Designing a minibinder against TsaE

The target is the tRNA threonylcarbamoyladenosine biosynthesis protein TsaE from Rhodocyclales.

Target sequence: MRTFLPDEQSTLDAGSAIANLIRGAALFRPPGFQIRLVGDLGAGKTTLVRGVLRGLGYLGRVKSPTYPLLETYHVDSVTVAHFDLYRLEAPSGFAEAGFEEVFAGEGIRFVEWPDRAGSLLPPADWIVTLQAQPPEGRVLDISGLTTVGCDALAALKL

Starting binder sequence: QESSEESAAEAEERRYIRMQIRYLIRQLKRHPDLLPEERQEELQAIRELVERGGGYTMAEVERELQ

Computed backbone of the complex, before any changes:
């Protein structure tokens, strides 16, 4: 699936649509659902996560966890983990922190800069790419990588 | 009389907060040459996590940073 997002609000709205899908298809149930976020700095990855969390009813601030690498949210009976691996120096740091455990069982996982963890990440259900589209927009591309991911993508309504 | 019981979800969240704090402590120890601004950002992230109740105190953090 590929769509054009003209501004920040449209990125937040795409996040809200994903939140509706998460609830409607119960994607948080075990084994959980992993979304990898690919794109340059400022491409809208964290804005998309914010849109999802707001769509689930989270009212607090949402910022990328650039220093601790991980932030967790418990909202609408859904556990959401948000990783930003930009500052991860080596995959061994991911393992030393024990972050692999976060991918077990129920929950929704967003991973910014997934390549920094190398092969330590489990297979993703979605890859979401955000790419700047001059002068002011961006292209959102969502690929399903698992049967669950593909089925969820077919049900997504932006 | 019941003692206080922690739910599985609460225990999981505490464990994740401890993972984040331990990661930041290791980063601070491995990079003593951080710019002052970067060091303050990492320390602020630790303080915020401690306030969320991850079972660490700032005194414990300070001891581990030695």
């Amino acid at each position: 699936m590929r769509t054009f997002l003209p501004d920040e609000q449209s990125t937040l709205d795409a996040g809200s649509a994903i939140a509706n899908l998460i609830r409607g298809a119960a994607l948080f149930r075990p084994p959980g659902f992993q979304i990898r976020l690919v794109g340059d700095l400022g491409a809208g990855k964290t804005t998309l996560v914010r849109g999802v969390l707001r769509g689930l009813g989270y009212l607090g601030r949402v910022k990328s966890p650039t220093y601790p690498l991980l932030e967790t949210y418990h909202v609408d009976s859904v556990t959401v983990a948000h990783f930003d691996l930009y500052r991860l120096e080596a995959p061994s740091g991911f393992a030393e922190a024990g972050f692999e455990e976060v991918f077990a069982g129920e929950g929704i996982r967003f991973v910014e800069w997934p390549d920094r963890a190398g092969s330590l990440l489990p297979p993703a259900d979605w890859i979401v790419t955000l790419q700047a589209q001059p002068p002011e927009g961006r292209v959102l591309d969502i690929s399903g990588l698992t049967t669950v991911g593909c089925d969820a993508l077919a049900a997504l309504k932006l | 009389q019941e003692s206080s019981e922690e739910s599985a979800a609460e225990a999981e969240e505490r464990r994740y907060i401890r993972m984040q704090i331990r990661y930041l402590i290791r980063q601070l120890k491995r990079h003593p040459d951080l710019l002052p601004e970067e060091r303050q950002e990492e320390l602020q992230a630790i303080r915020e996590l401690v306030e969320r109740g991850g079972g660490y105190t700032m005194a414990e953090v300070e001891r581990e940073l030695q």

All structures and changes in binding described here come from computation, and none was observed experimentally.

What happens when the starting binder takes Y16H, Y23V, E41W and R52A? In its first helix, Y16 rests against target T72 and V102, and Y23 against L69 and A97. In its second, E41 meets target Y67 and R52 forms a salt bridge with E71. The design ranks lower and cannot be placed reliably on the target. Shrinking Y23 may leave a hydrophobic gap, but any of the mutations could contribute.

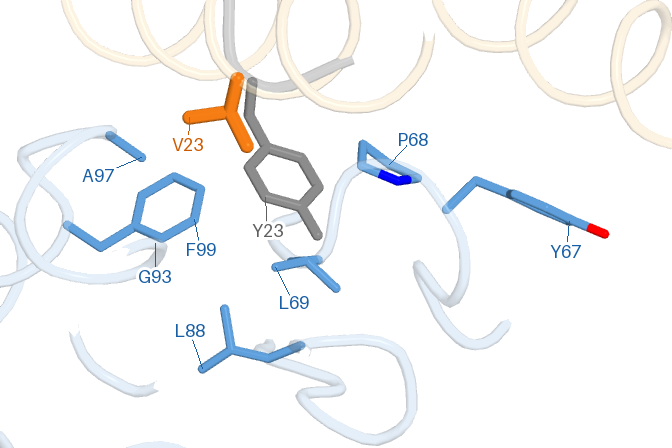
Y23V, overlaid on the earlier pose near target L69, A97 and F99, with the old side chain gray, the new one orange and target residues blue. Throughout, dashed lines are the polar contacts of just the one model drawn; the text follows the consensus of the predictions, so the two can differ.

How do E13Q, Y23W, L24G and R52Y fare? Binder Y23 and L24 cover the target's Y67–L69 loop, E13 in the same helix grazes T72 and H74, and R52 pairs with E71. The modelled interaction gets weaker, and its geometry is uncertain. Tryptophan may crowd the loop, while glycine removes a nonpolar side chain and tends to destabilize helices.

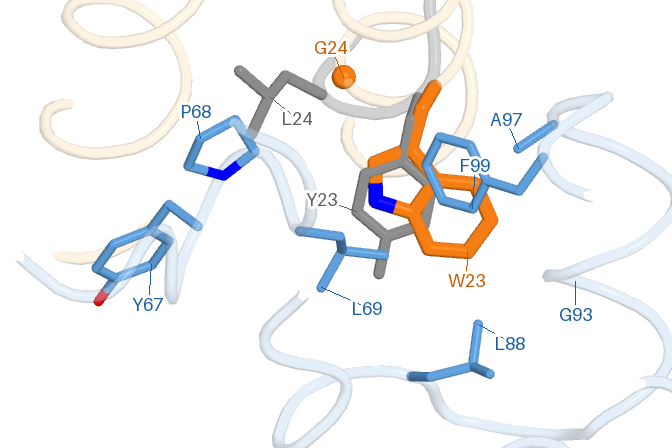
Y23W and L24G beside target Y67, P68 and L69.

What about M19K, Y23V, R26Y and R30Y, all in the first helix? Binder M19 lies against target G98, F99 and E101, and Y23 against L69 and A97. R26 hydrogen-bonds to the backbone of target E96, and R30 pairs with its charge. This is a poorer predicted binder, without a dependable pose. Trading away both hydrophobic bulk and a salt bridge is a plausible cause.

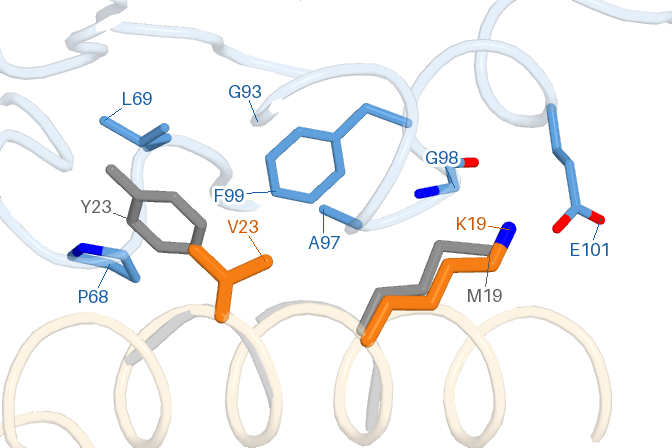
Y23V and M19K, overlaid on the earlier pose near target L69, F99 and E101.

Does the pair Q27R and R52T change anything? Binder Q27, in the first helix, only brushes target E89, while R52 bridges to E71. The ranking is essentially unchanged, so the parent sequence stays. R27 forms a salt bridge with E89 and T52 makes no lasting contact, so the gain and loss may cancel.

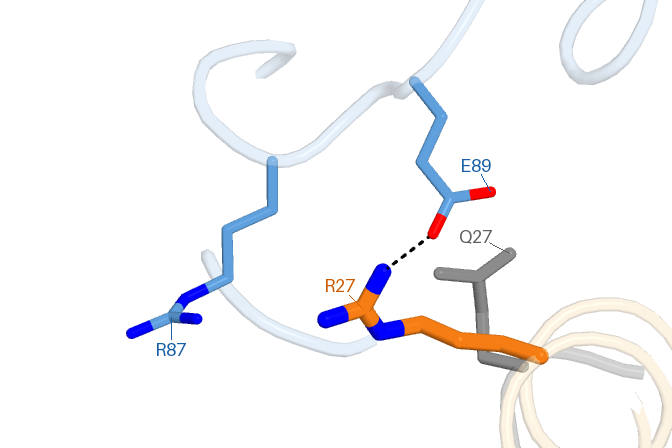
Q27R beside target R87 and E89.

What follows from E13L, Q20K, E41N and L49K? In the binder's first helix, E13 skims target T72 and H74, and Q20 sits against P68 and L70. In the second, E41 meets Y67 and L49 just reaches P68. The predicted effect is negative, and no trustworthy pose emerges. The lysines may be poorly suited to the nonpolar surface around target P68.

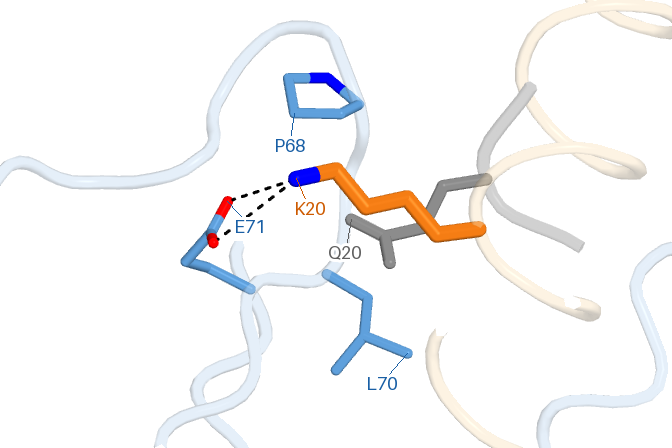
Q20K beside target P68, L70 and E71.

How does a design with Q27F and L49I compare? The original binder residues touch target E89 and P68, respectively, and only lightly. It ranks about level with the parent sequence, which is retained. F27 merely grazes target R87 and E89, while I49 settles against P68. Elsewhere, binder E13 gains a hydrogen bond to T72, E42 a salt bridge to R87, and A45 a contact with Y67. These additions do not explain the flat result.

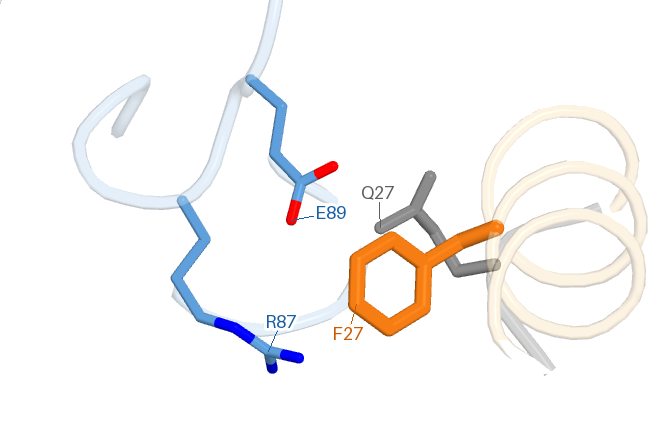
Q27F beside target R87 and E89.

What does E38T do alone? Binder E38, in the second helix, has marginal contact with target Y67 and R87. The design ranks lower, with its placement in doubt. Such light contacts explain little, though glutamate may offer some attraction to R87 and suits a helix better than threonine.

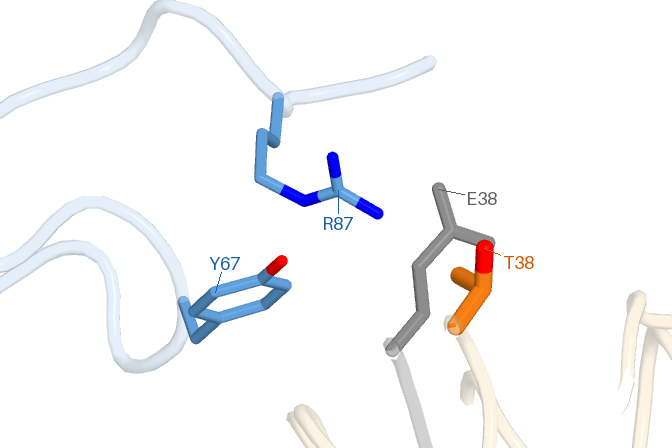
E38T beside target Y67 and R87.

And E42D with A45M, in the same helix? Binder E42 leans on target Y67, and A45 lies at the edge of P68. The modelled interaction weakens and has no well-defined arrangement. Aspartate may be too short, or methionine too large, for this spot.

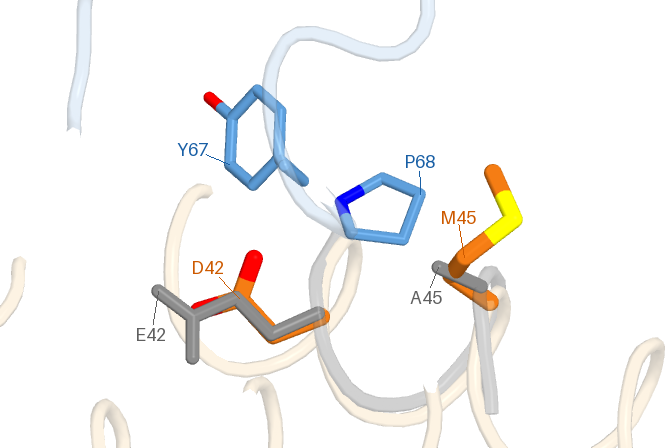
A45M and E42D beside target Y67 and P68.

What is the effect of E12I and R26N in the first helix? Binder E12 has no persistent target contact, while R26 lies against E96 and hydrogen-bonds to its backbone. The design is a better predicted binder and becomes the parent sequence. I12 now lies against target H74, whereas N26 scarcely reaches E96. New nonpolar contact with the target's strand is a likely benefit, although neither mutation is tested alone.

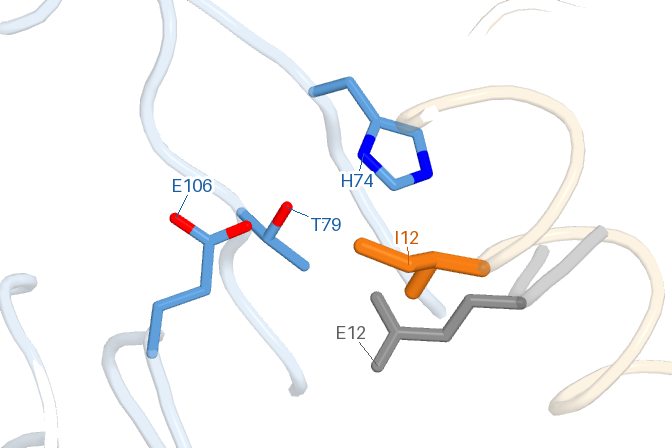
E12I beside target H74, T79 and E106.

What if the new parent sequence takes N26R and R52N? Binder N26 is only just in reach of target E96, and R52 still pairs with E71. The predicted effect is negative. R26 recovers its backbone hydrogen bond, but N52 loses the salt bridge, and binder Y23 loses contact with target P68 and F99. The recovered bond apparently cannot offset these losses.

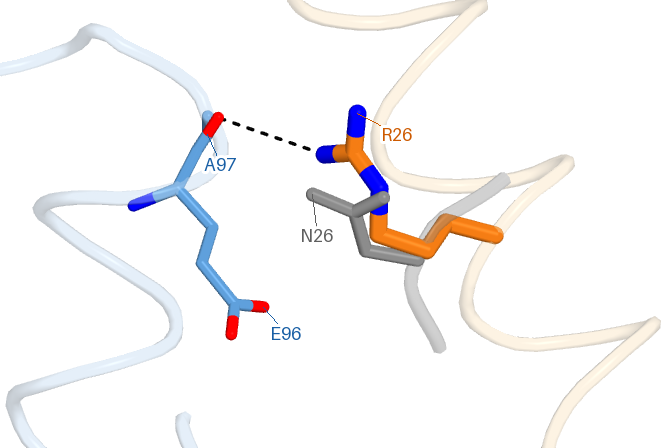
N26R beside target E96 and A97.

How does E13K perform by itself? In this parent sequence, binder E13 hydrogen-bonds to target T72 and H74 and rests against the histidine. The design ranks lower. K13 only grazes T72, probably because lysine cannot accept hydrogen bonds as glutamate does.

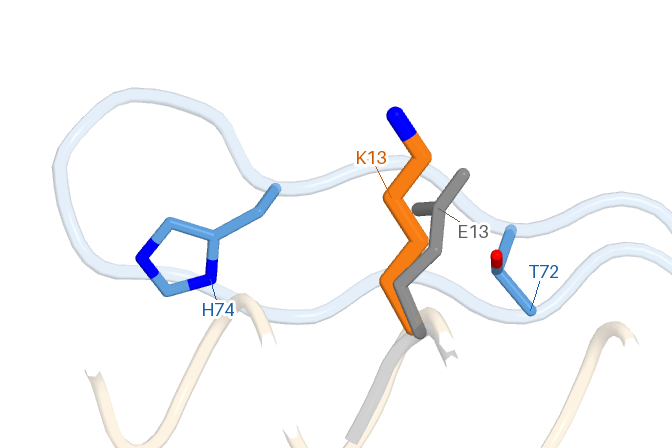
E13K beside target T72 and H74.

What comes of combining A9G, E13K, M19E and E42L? In the binder's first helix, A9 and E13 meet target H74, and M19 covers G98, F99, E101 and V102. Binder E42 touches Y67. The modelled interaction gets much weaker, leaving no credible pose. Besides carrying E13K, already unfavorable alone, this design puts a negative charge beside hydrophobic residues and the acidic E101, which may deepen the loss.

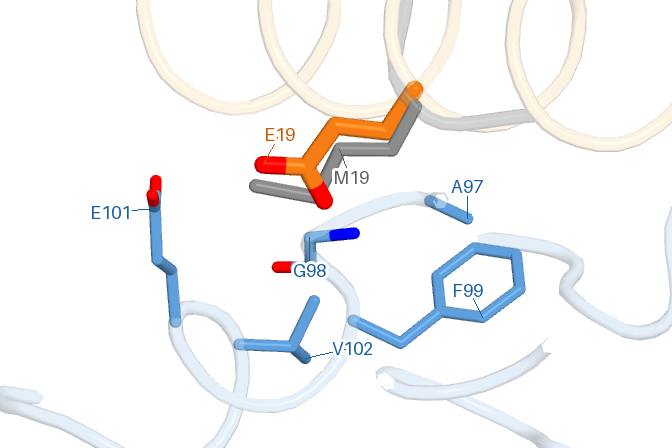
M19E, overlaid on the earlier pose near target F99, E101 and V102.

Where do A9E, Y16M, M19F and N26R leave the design? Along the binder's first helix, A9 contacts target H74, Y16 contacts T72 and V102, M19 lies over F99 and its neighbors, and N26 brushes E96. It is a far poorer predicted binder, and its position is unresolved. Rigid phenylalanine may fit less well than flexible methionine, or glutamate may crowd H74; the causes cannot be separated.

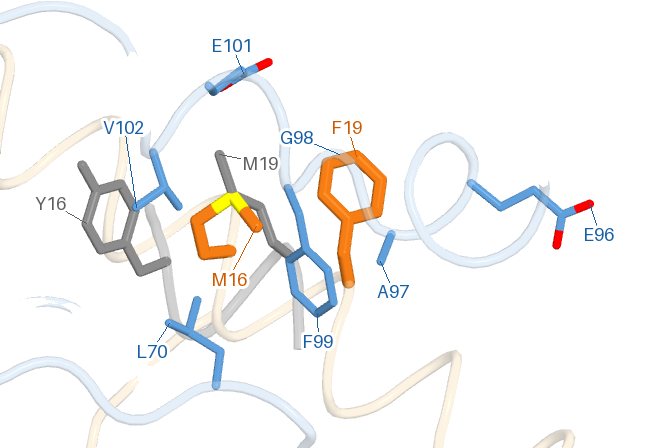
M19F and Y16M beside target L70, F99, E101 and V102.

What about E13Q with L24S? Binder E13 hydrogen-bonds to target T72 and H74, and L24 covers Y67 and P68 in the starting structure. The design ranks far lower and cannot be positioned with confidence. Glutamine removes the charge near H74, and serine gives up a hydrophobic contact. Either loss could matter.

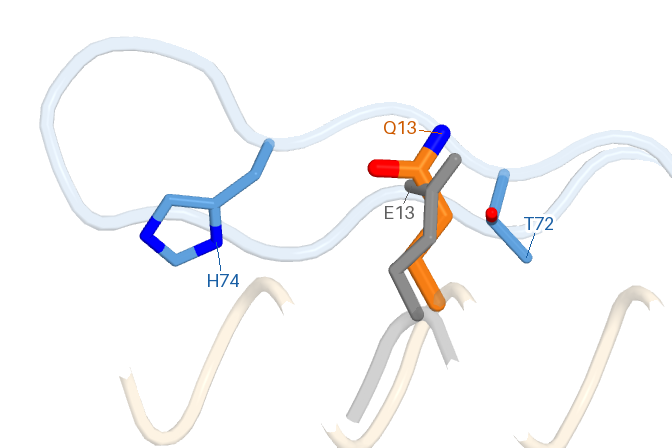
E13Q beside target T72 and H74.

What does shortening a side chain by one carbon do in Q20N? Binder Q20, midway along the first helix, rests against target P68 and L70. The modelled interaction gets stronger, and Q20N joins the parent sequence. N20 keeps those contacts and hydrogen-bonds to the backbone of L69 and L70. Binder Y16 also reaches L70, while Y23 loses P68 and A97. The shorter amide probably sits at a suitable distance to pair with the exposed backbone.

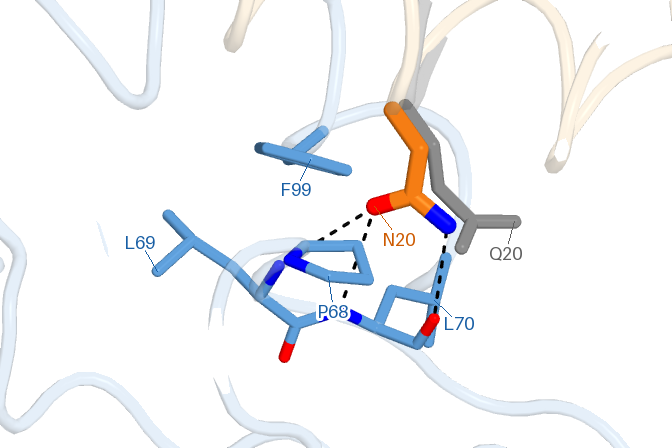
Q20N beside target P68, L69 and L70.

How do Y16T, H31R, E41A and E42Y work together? Binder Y16 covers target L70, T72 and V102, and H31, in the loop between the helices, hydrogen-bonds to E89. Binder E41 and E42 both touch target Y67, with E41 also hydrogen-bonding to it. The predicted effect is positive, and all four mutations carry forward. T16 gives up V102 but hydrogen-bonds to T72, R31 makes a salt bridge with E89, and A41 and Y42 lie against Y67. Binder I12 extends to T72 and T79, and Y23 hydrogen-bonds to the R87 backbone, though N20 loses some packing with L70. The smaller T16 may let the helix settle closer, but no mutation can be credited individually.

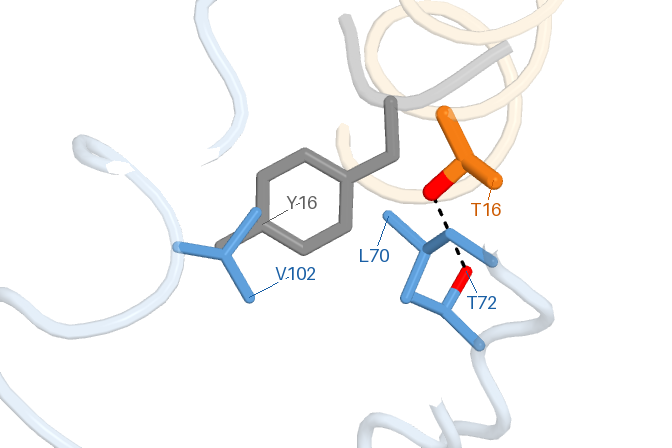
Y16T beside target L70, T72 and V102.

What happens with I12E, N20H, Y23Q and Y42F? Binder I12 covers target T72, H74 and T79, N20 bonds to the L69 and L70 backbone, and Y42 meets Y67. Binder Y23 nestles against L69, L88 and F99 while bonding to the R87 backbone. The result is a much poorer predicted binder with no reliable pose. Polar replacements at 12 and 23 likely sacrifice hydrophobic contact, and histidine may not reproduce asparagine's bonding geometry.

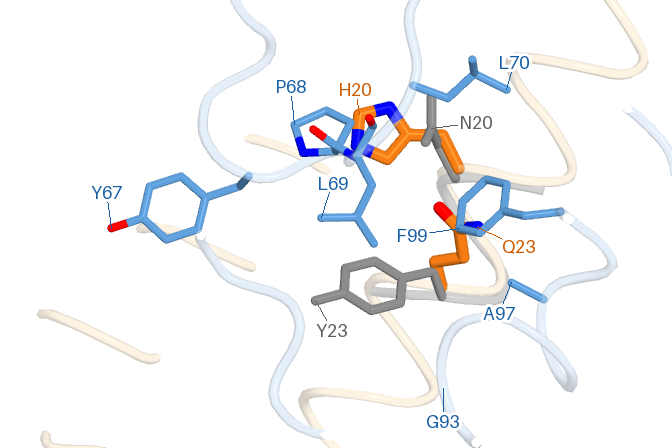
Y23Q and N20H, overlaid on the earlier pose near target P68, L69, L70 and F99.

Does I17G make a difference? Binder I17 sits in the first helix without sustained target contact. The predicted effect is neutral, and the parent sequence is kept. G17 likewise stays clear of the target. Elsewhere, binder A8 replaces A9 against H74, and N20 gains contact with F99 but loses its bond to L69. Position 17 appears to contribute little directly.

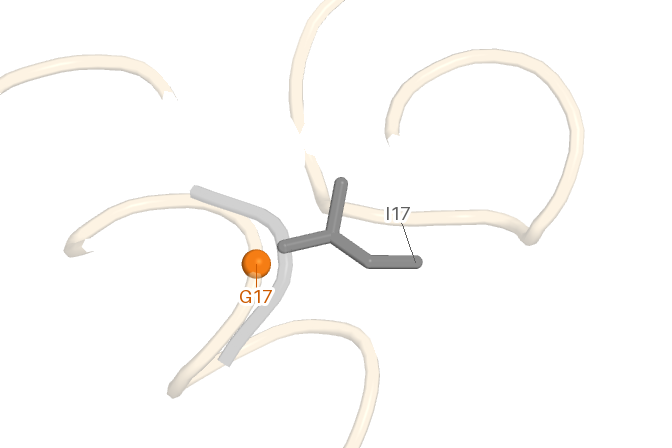
I17G, with no target residue close enough to be drawn.

The best design overall carries E12I, Y16T, Q20N, R26N, H31R, E41A and E42Y. It ranks far higher than the start, and its interface is predicted with confidence.

Final binder sequence: QESSEESAAEAIERRTIRMNIRYLINQLKRRPDLLPEERQAYLQAIRELVERGGGYTMAEVERELQ

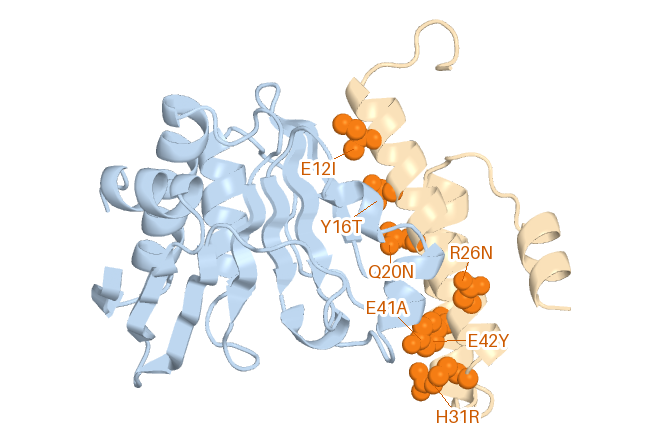
The final complex, with the target pale blue, the binder pale orange and side chains that differ from the start as orange spheres.

The predictions favor a first helix that mixes hydrophobic contact with well-placed hydrogen bonds. Against the target's T72–H74 strand, that means small A9, nonpolar I12 and the hydroxyl of T16. In the center, N20 supplies a short amide for the L69–L70 backbone, the clearest single improvement. It is flanked by flexible M19 over target F99 and V102, and aromatic Y23 against L69, L88 and F99. Binder L24, A41, Y42 and L49 offer nonpolar surfaces to target Y67 and P68. Around the rim, binder arginines 30, 31 and 52 complement target E96, E89 and E71.

The predictions argue against lysine at binder position 13 and threonine at 38, each unfavorable alone. They also caution against charges at 19, lysine or histidine at 20, replacing Y23, and shrinking L24, although that evidence comes only from combined mutations.